# Mutating a minibinder against a DUF47 domain

A tryptophan, the only one in the target, sits toward one end of a largely helical binding site on this DUF47 domain-containing protein from Selenomonadales. The starting design was a two-helix minibinder of 84 residues.

Target sequence: MTKLLIECTQKIIRVLELLPEISKNQDELLSLTSKVSKLESEGDHIFRSELAYLFAQVKDPIELIKWKDLLEDLEDTLDHCEKMADLLRGVVMKYA

Starting binder: MKKKKKKKEFKEVSKESEKLFNAAEDFYNTVLKYVFKFIKKKDDDDDDGESWKDKLKEVKKAAKKFQKSSKKRKKKKIKLMKLL

Co-folded model of the target and the binder:
């Protein structure tokens, strides 16, 4: 999960670096935003796998809820990255 | 015993999760400010390249803070998982 978050931030920064010359960089900008969406999809898969592991290993329902909340916080963090990519992709399509 | 140690480590991970979420929100808001400035530039002919560089610096700073918080959260989670 952490590696995916770092990669998302790097790609978003690259999009912002290219955005002032949006017409020249349309293909790369769309590619970068698609890669962020792929990273979010990968993160969702990891989140679901880790959640399944918690349900299998943690017996105390109160502890299970606490762990589930922590995993959901990480998924919510990754959702911010996807929302940024969707916004940026929309801008590229409108102003390219 | 072990339950008390787990409770302490869980509290630390929960605190780092809150910090991580706040750092992500800061990064998101900084990106939004950059995008709003870009959209305004497209609707307006008045722009300077220095303003873009300043906004990009703000975004990079927020991104580094977010990345650092993410690494700290990972370290605390690993420590807690060893107690399971």
């Amino acid at each position: 999960m952490t590696k995916l978050l770092i990669e998302c931030t790097q790609k978003i920064i690259r999009v912002l670096e290219l955005l002032p010359e949006i017409s020249k960089n349309q293909d790369e900008l769309l590619s970068l935003t698609s890669k962020v969406s792929k990273l979010e999809s990968e993160g969702d898969h990891i989140f679901r796998s880790e959640l399944a592991y918690l349900f299998a290993q943690v017996k105390d329902p109160i502890e299970l809820i606490k762990w589930k909340d922590l995993l959901e916080d990480l998924e919510d963090t990754l959702d911010h990255c996807e929302k940024m990519a969707d916004l940026l992709r929309g801008v590229v399509m409108k102003y390219a | 015993m072990k339950k008390k140690k787990k409770k302490k480590e869980f509290k630390e991970v929960s605190k780092e999760s809150e910090k991580l979420f706040n750092a992500a929100e800061d990064f998101y808001n900084t990106v939004l400010k950059y995008v709003f400035k870009f959209i305004k530039k497209k609707d307006d002919d008045d722009d300077d390249g220095e303003s873009w560089k300043d906004k990009l610096k703000e975004v990079k700073k927020a991104a580094k803070k977010f990345q650092k918080s993410s690494k700290k959260r990972k370290k605390k989670k690993i420590k807690l998982m060893k107690l399971l």

All structures here were modelled, and every effect on binding is a prediction drawn from them, not a measurement. Each variant carried mutations in the binder and was built on and compared with the reference, the best design up to that point.

## 1. A63Q

A63Q, in the binder's second helix, was predicted to boost binding greatly. The alanine had rested against target Ile13. Glutamine kept that contact and also reached target Thr9, packing against it and forming a hydrogen bond. An amide on a longer side chain probably suited this pairing of a hydroxyl with a nonpolar neighbor. The variant became the reference.

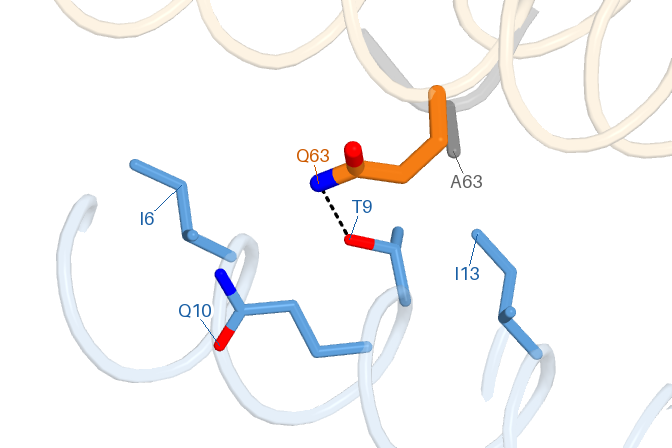
A63Q near target Ile6, Thr9, Gln10 and Ile13, with the old side chain in gray, the new one in orange and target residues in blue. Throughout, dashed lines are the polar contacts of just the one model drawn; the discussion ignores those that don't recur across predictions.

## 2. K6R, F10L and M81K

With K6R, F10L and M81K, the modelled interface deteriorated sharply. Arginine preserved binder Lys6's salt bridge to target Glu63 but not its packing. Binder Phe10 had covered target Glu63, Lys66, Trp67 and Leu70, and the smaller leucine lost Leu70. Binder Lys81 gave up methionine's contact with target Trp67 and only grazed target Tyr53. Thinner packing around the tryptophan may have mattered, though no mutation was isolated.

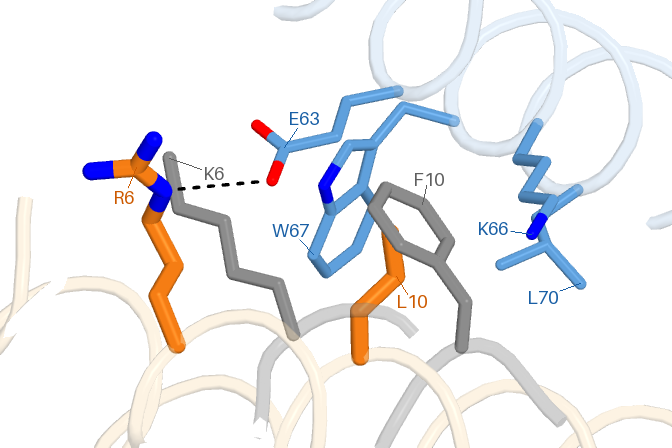
F10L and K6R beside target Glu63, Lys66, Trp67 and Leu70.

## 3. F10L, F66I and R73W

Combining F10L, F66I and R73W left predicted affinity about level. Binder Leu10 retained only target Lys66, while binder Ile66 kept target Leu5 but lost Thr9 and Thr77. Binder Trp73 traded arginine's hydrogen bond to the target's Leu70 backbone for packing on Thr2, and still touched Leu74. Gains and losses may have cancelled, and the reference stayed.

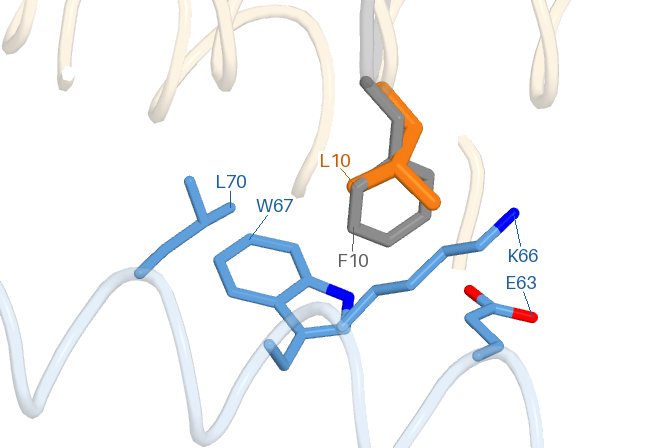
F10L with target Glu63, Lys66, Trp67 and Leu70.

## 4. S17T

The calculation strongly disfavored S17T in the first helix. Serine had sat against target Asp73, whereas threonine met target Leu70 and Leu74. Binder Arg73 lost its hydrogen bond to the target backbone, and binder Lys6 and Phe10 stopped packing on target Glu63. The added methyl group may have crowded a close approach between the helices.

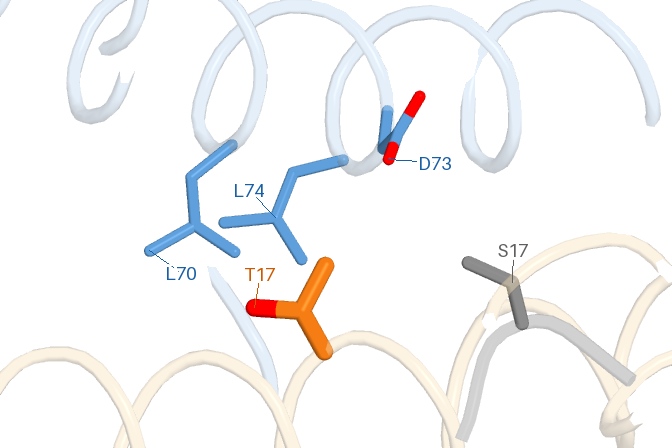
S17T near target Leu70, Asp73 and Leu74, with the old binder overlaid on the new pose.

## 5. L20Y

L20Y made little difference to predicted binding. Leucine had only brushed target Leu74. Tyrosine packed against both Leu74 and Thr77 of the target and hydrogen-bonded to the latter, while binder Ser17 lost target Asp73. The position evidently had room for a ring, but the added contacts brought no net benefit and the mutation was not kept.

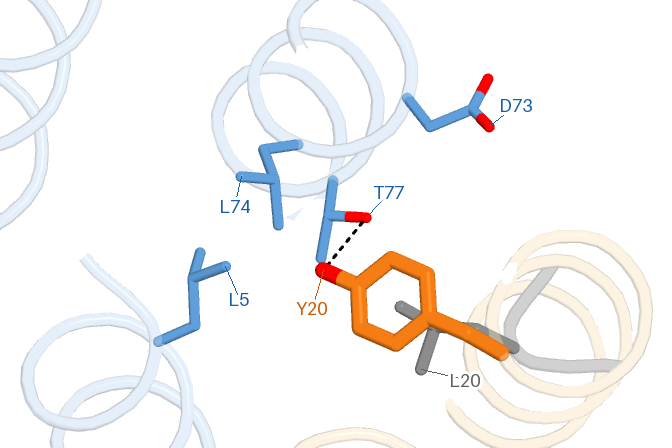
L20Y among target Leu5, Asp73, Leu74 and Thr77.

## 6. F10L, K42V and Q67A

Predicted affinity was much lower with F10L, K42V and Q67A. Binder Leu10 again touched only target Lys66. Binder Val42 and Ala67 kept their predecessors' partners, target Tyr95 and Ile6 respectively. All the new side chains were smaller and may have buried less surface. Since variant 3 had tolerated F10L in other company, the leucine could not simply be blamed.

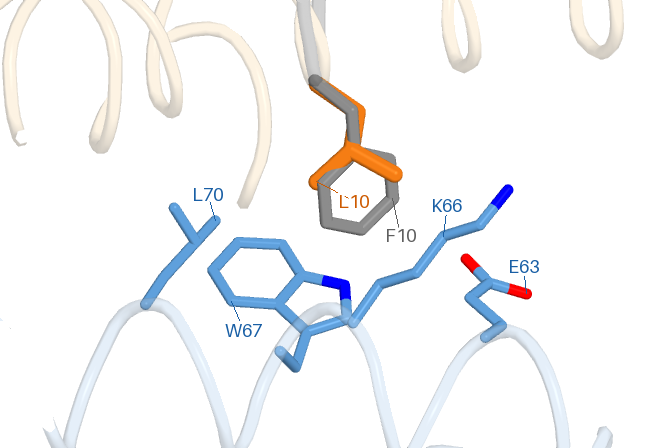
F10L facing target Glu63, Lys66, Trp67 and Leu70.

## 7. Y28E

Y28E was roughly neutral in the calculation. Glutamate maintained tyrosine's packing on target Met84 and added a hydrogen bond to target His80, a natural partner for a carboxylate. An aromatic ring thus appeared dispensable at this first-helix position, but the reference kept its tyrosine.

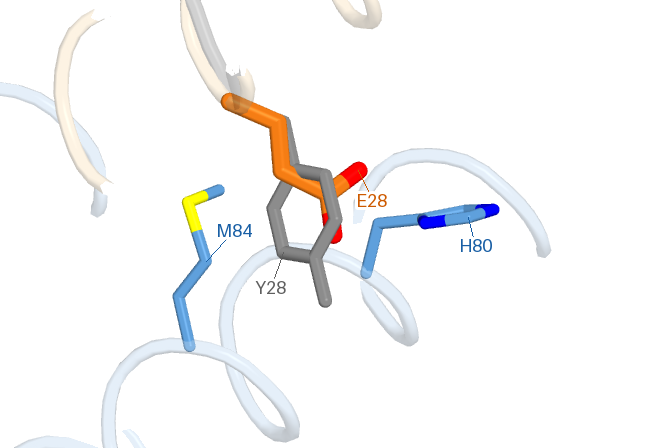
Y28E next to target His80 and Met84.

## 8. L56F

L56F, in the second helix, was predicted to diminish binding. Leucine had lain against target Glu17, and phenylalanine spread onto target Ile13 and Leu16 as well. However, binder Lys60 lost its salt bridge to that glutamate, and binder Asp43 no longer packed on target Tyr95. The ring may have disturbed a useful charge pair.

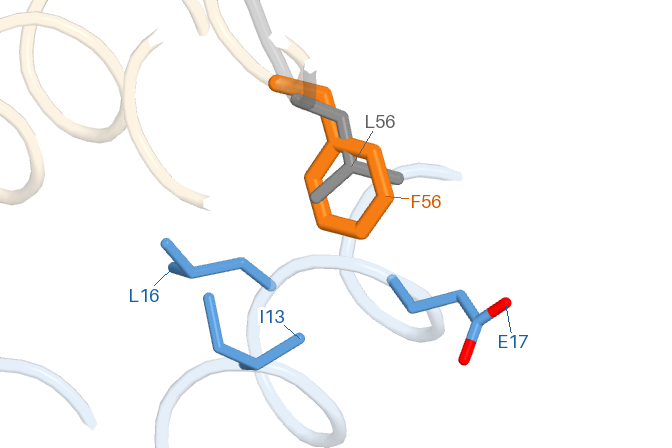
L56F against target Ile13, Leu16 and Glu17.

## 9. F38Y, K74D and L80I

The modelled interface deteriorated markedly with F38Y, K74D and L80I. Binder Phe38 had occupied a nonpolar patch formed by target Leu19, Pro20, Ile22, Val91 and Tyr95. Tyrosine hydrogen-bonded to the Leu19 backbone but lost Pro20 and Tyr95. Binder Asp74 added a hydrogen bond to target Thr2, and binder Ile80 stayed on target Trp67. A poorer fit in the patch was one possible cause.

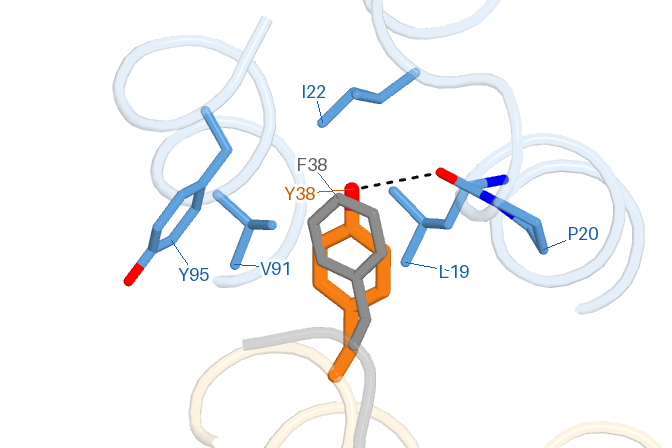
F38Y at target Leu19, Pro20, Ile22, Val91 and Tyr95.

## 10. Y28L

Y28L gave far lower predicted affinity. Leucine held on to target Met84 and added target His80 and Cys81, yet farther along the helix, binder Lys6 and Phe10 lost packing on target Glu63. Given that glutamate was tolerated, a wholly nonpolar side chain may have been a poor match here, although the local contacts did not explain so large a drop.

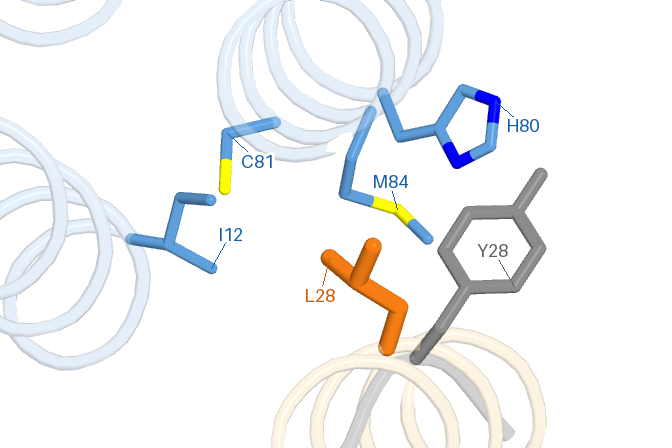
Y28L with target Ile12, His80, Cys81 and Met84.

## 11. F27Y, F38Y and L56F

F27Y, F38Y and L56F together were heavily disfavored by the calculation, and the binder adopted a different pose. Binder Phe27 had nestled among target Thr9, Ile12, Ile13 and Met84, whereas the tyrosine lay by target Met1, Leu5, Leu70, Asp73 and Leu74. Binder Tyr38 left its patch, and binder Phe56 had no persistent partner. Hydroxyls may have been costly to bury, though L56F had also been unfavorable alone.

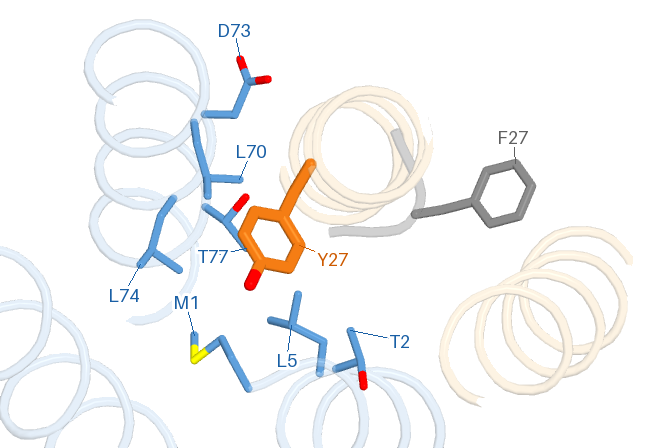
F27Y near target Met1, Leu5, Leu70, Asp73 and Leu74, with the old binder overlaid on the new pose.

## 12. F38W, K60R and R73S

A large loss of binding was predicted for F38W, K60R and R73S. Binder Trp38 covered the old patch except for target Pro20 and hydrogen-bonded to the target's Leu19 backbone. Binder Arg60 preserved the salt bridge to target Glu17. Binder Ser73 lost arginine's hold on target Leu70 and Leu74, presumably being too short. Either the altered ring or the shortened side chain could have contributed.

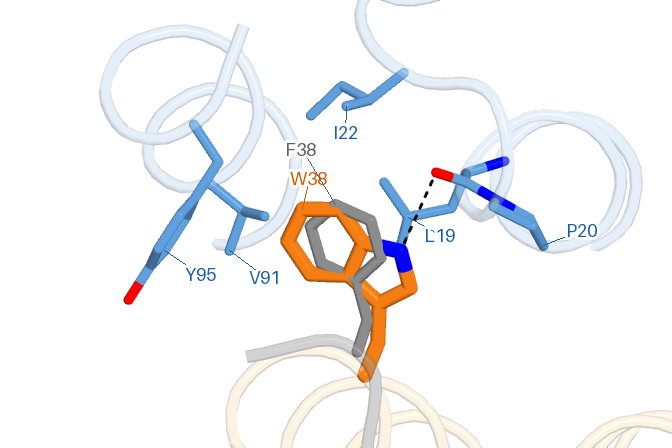
F38W at target Leu19, Pro20, Ile22, Val91 and Tyr95.

## 13. Y28M, Q67F and R73V

Under Y28M, Q67F and R73V, predicted affinity fell steeply. Binder Met28 added target His80 and Cys81, much as leucine had, while binder Phe27 lost target Met84. Binder Phe67 remained on target Ile6. Binder Val73 touched target Leu74 but could not supply arginine's hydrogen bond. The individual effects could not be separated.

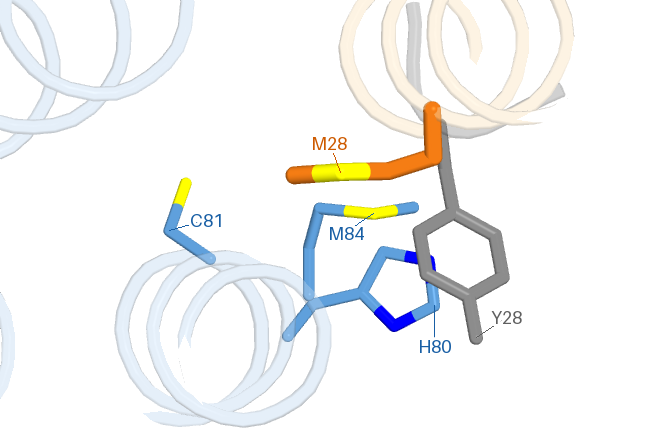
Y28M beside target His80, Cys81 and Met84.

## 14. F66Y

F66Y, in the second helix, was predicted to diminish binding severely. Phenylalanine had packed against target Leu5, Thr9 and Thr77, but tyrosine made no lasting contact with the target. Binder Lys6 also lost its salt bridge to target Glu63. Because isoleucine had been tolerated within variant 3, the trouble probably lay in accommodating the hydroxyl.

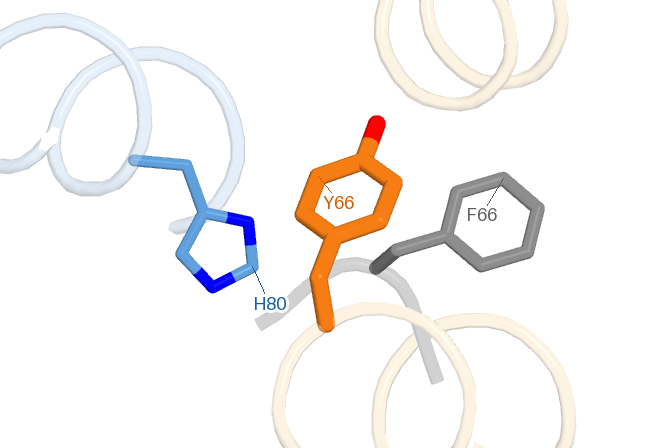
F66Y and target His80, with the old binder overlaid on the new pose.

## 15. Y28T

The modelled interface deteriorated substantially with Y28T. Threonine still touched target Met84, but binder Lys6 and Ser17 lost packing on target Glu63 and Asp73, respectively. The local contacts offered little explanation. Across the variants, position 28 seemed to prefer a longer side chain with a polar tip, as in tyrosine or glutamate.

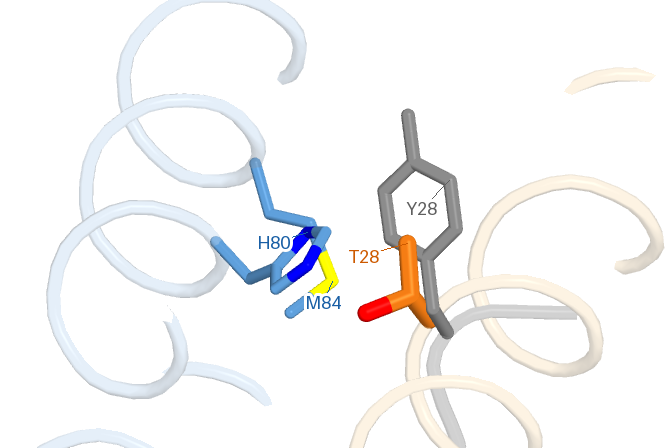
Y28T next to target His80 and Met84.

## 16. R73W, M81K and L84Y

R73W, M81K and L84Y together were favored by the calculation. Binder Trp73 again packed on target Thr2 and Leu74, and binder Lys81 this time stayed on target Trp67. In the binder's terminal loop, Leu84 had only skimmed the surface. Tyrosine there packed against target Val58, Glu63 and Trp67 and hydrogen-bonded to the latter two. A ring with a polar tip plausibly suited this mixed surface, but the gain belonged to the whole set, which became the reference.

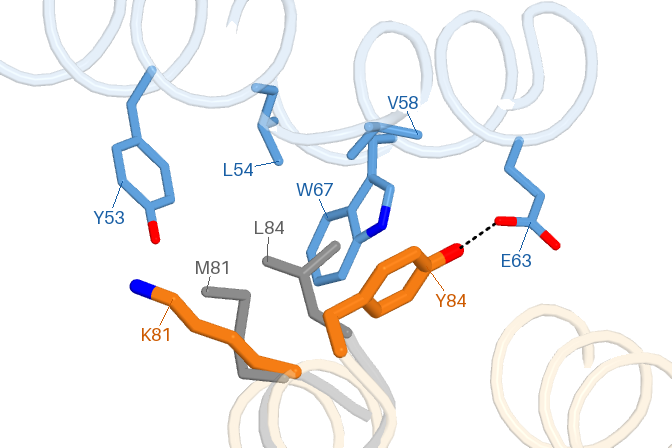
L84Y and M81K near target Tyr53, Leu54, Val58, Glu63 and Trp67.

## The best design and what the target wants

Variant 16 was the best overall. It carried A63Q, R73W, M81K and L84Y, had a confidently modelled interface, and was predicted to bind far better than the starting design.

Final binder: MKKKKKKKEFKEVSKESEKLFNAAEDFYNTVLKYVFKFIKKKDDDDDDGESWKDKLKEVKKAQKKFQKSSKKWKKKKIKLKKLY

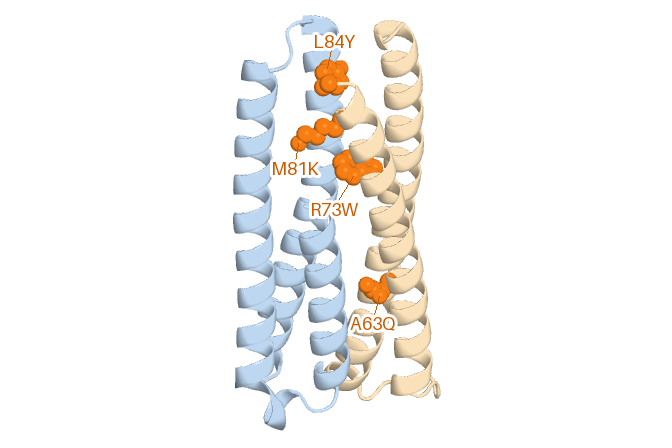
The final complex, with the target in pale blue, the binder in pale orange and side chains that differ from the start as orange spheres.

The predictions favored a nonpolar core with hydrogen bonds placed where the target offered polar partners. Binder Phe27, Phe38 and Phe66 covered the target's Ile12, Leu19 and Leu5 regions, respectively. Glutamine at binder position 63, reaching target Thr9, gave the only gain traceable to a single mutation. Around target Trp67, the preferred arrangement included binder Phe10 and Tyr84, with a large residue at binder position 73 over nearby target Leu74. Elsewhere, the calculation favored a small serine at binder position 17, tyrosine or glutamate at 28, and Leu56 beside the salt bridge from binder Lys60 to target Glu17.

The predictions argued against tyrosine at binder position 66, threonine at 17, leucine or threonine at 28, and phenylalanine at 56. Replacing binder Phe27 or Phe38 and shortening position 73 also looked risky, although those changes appeared only in combinations. Extra contacts alone did not ensure higher predicted affinity.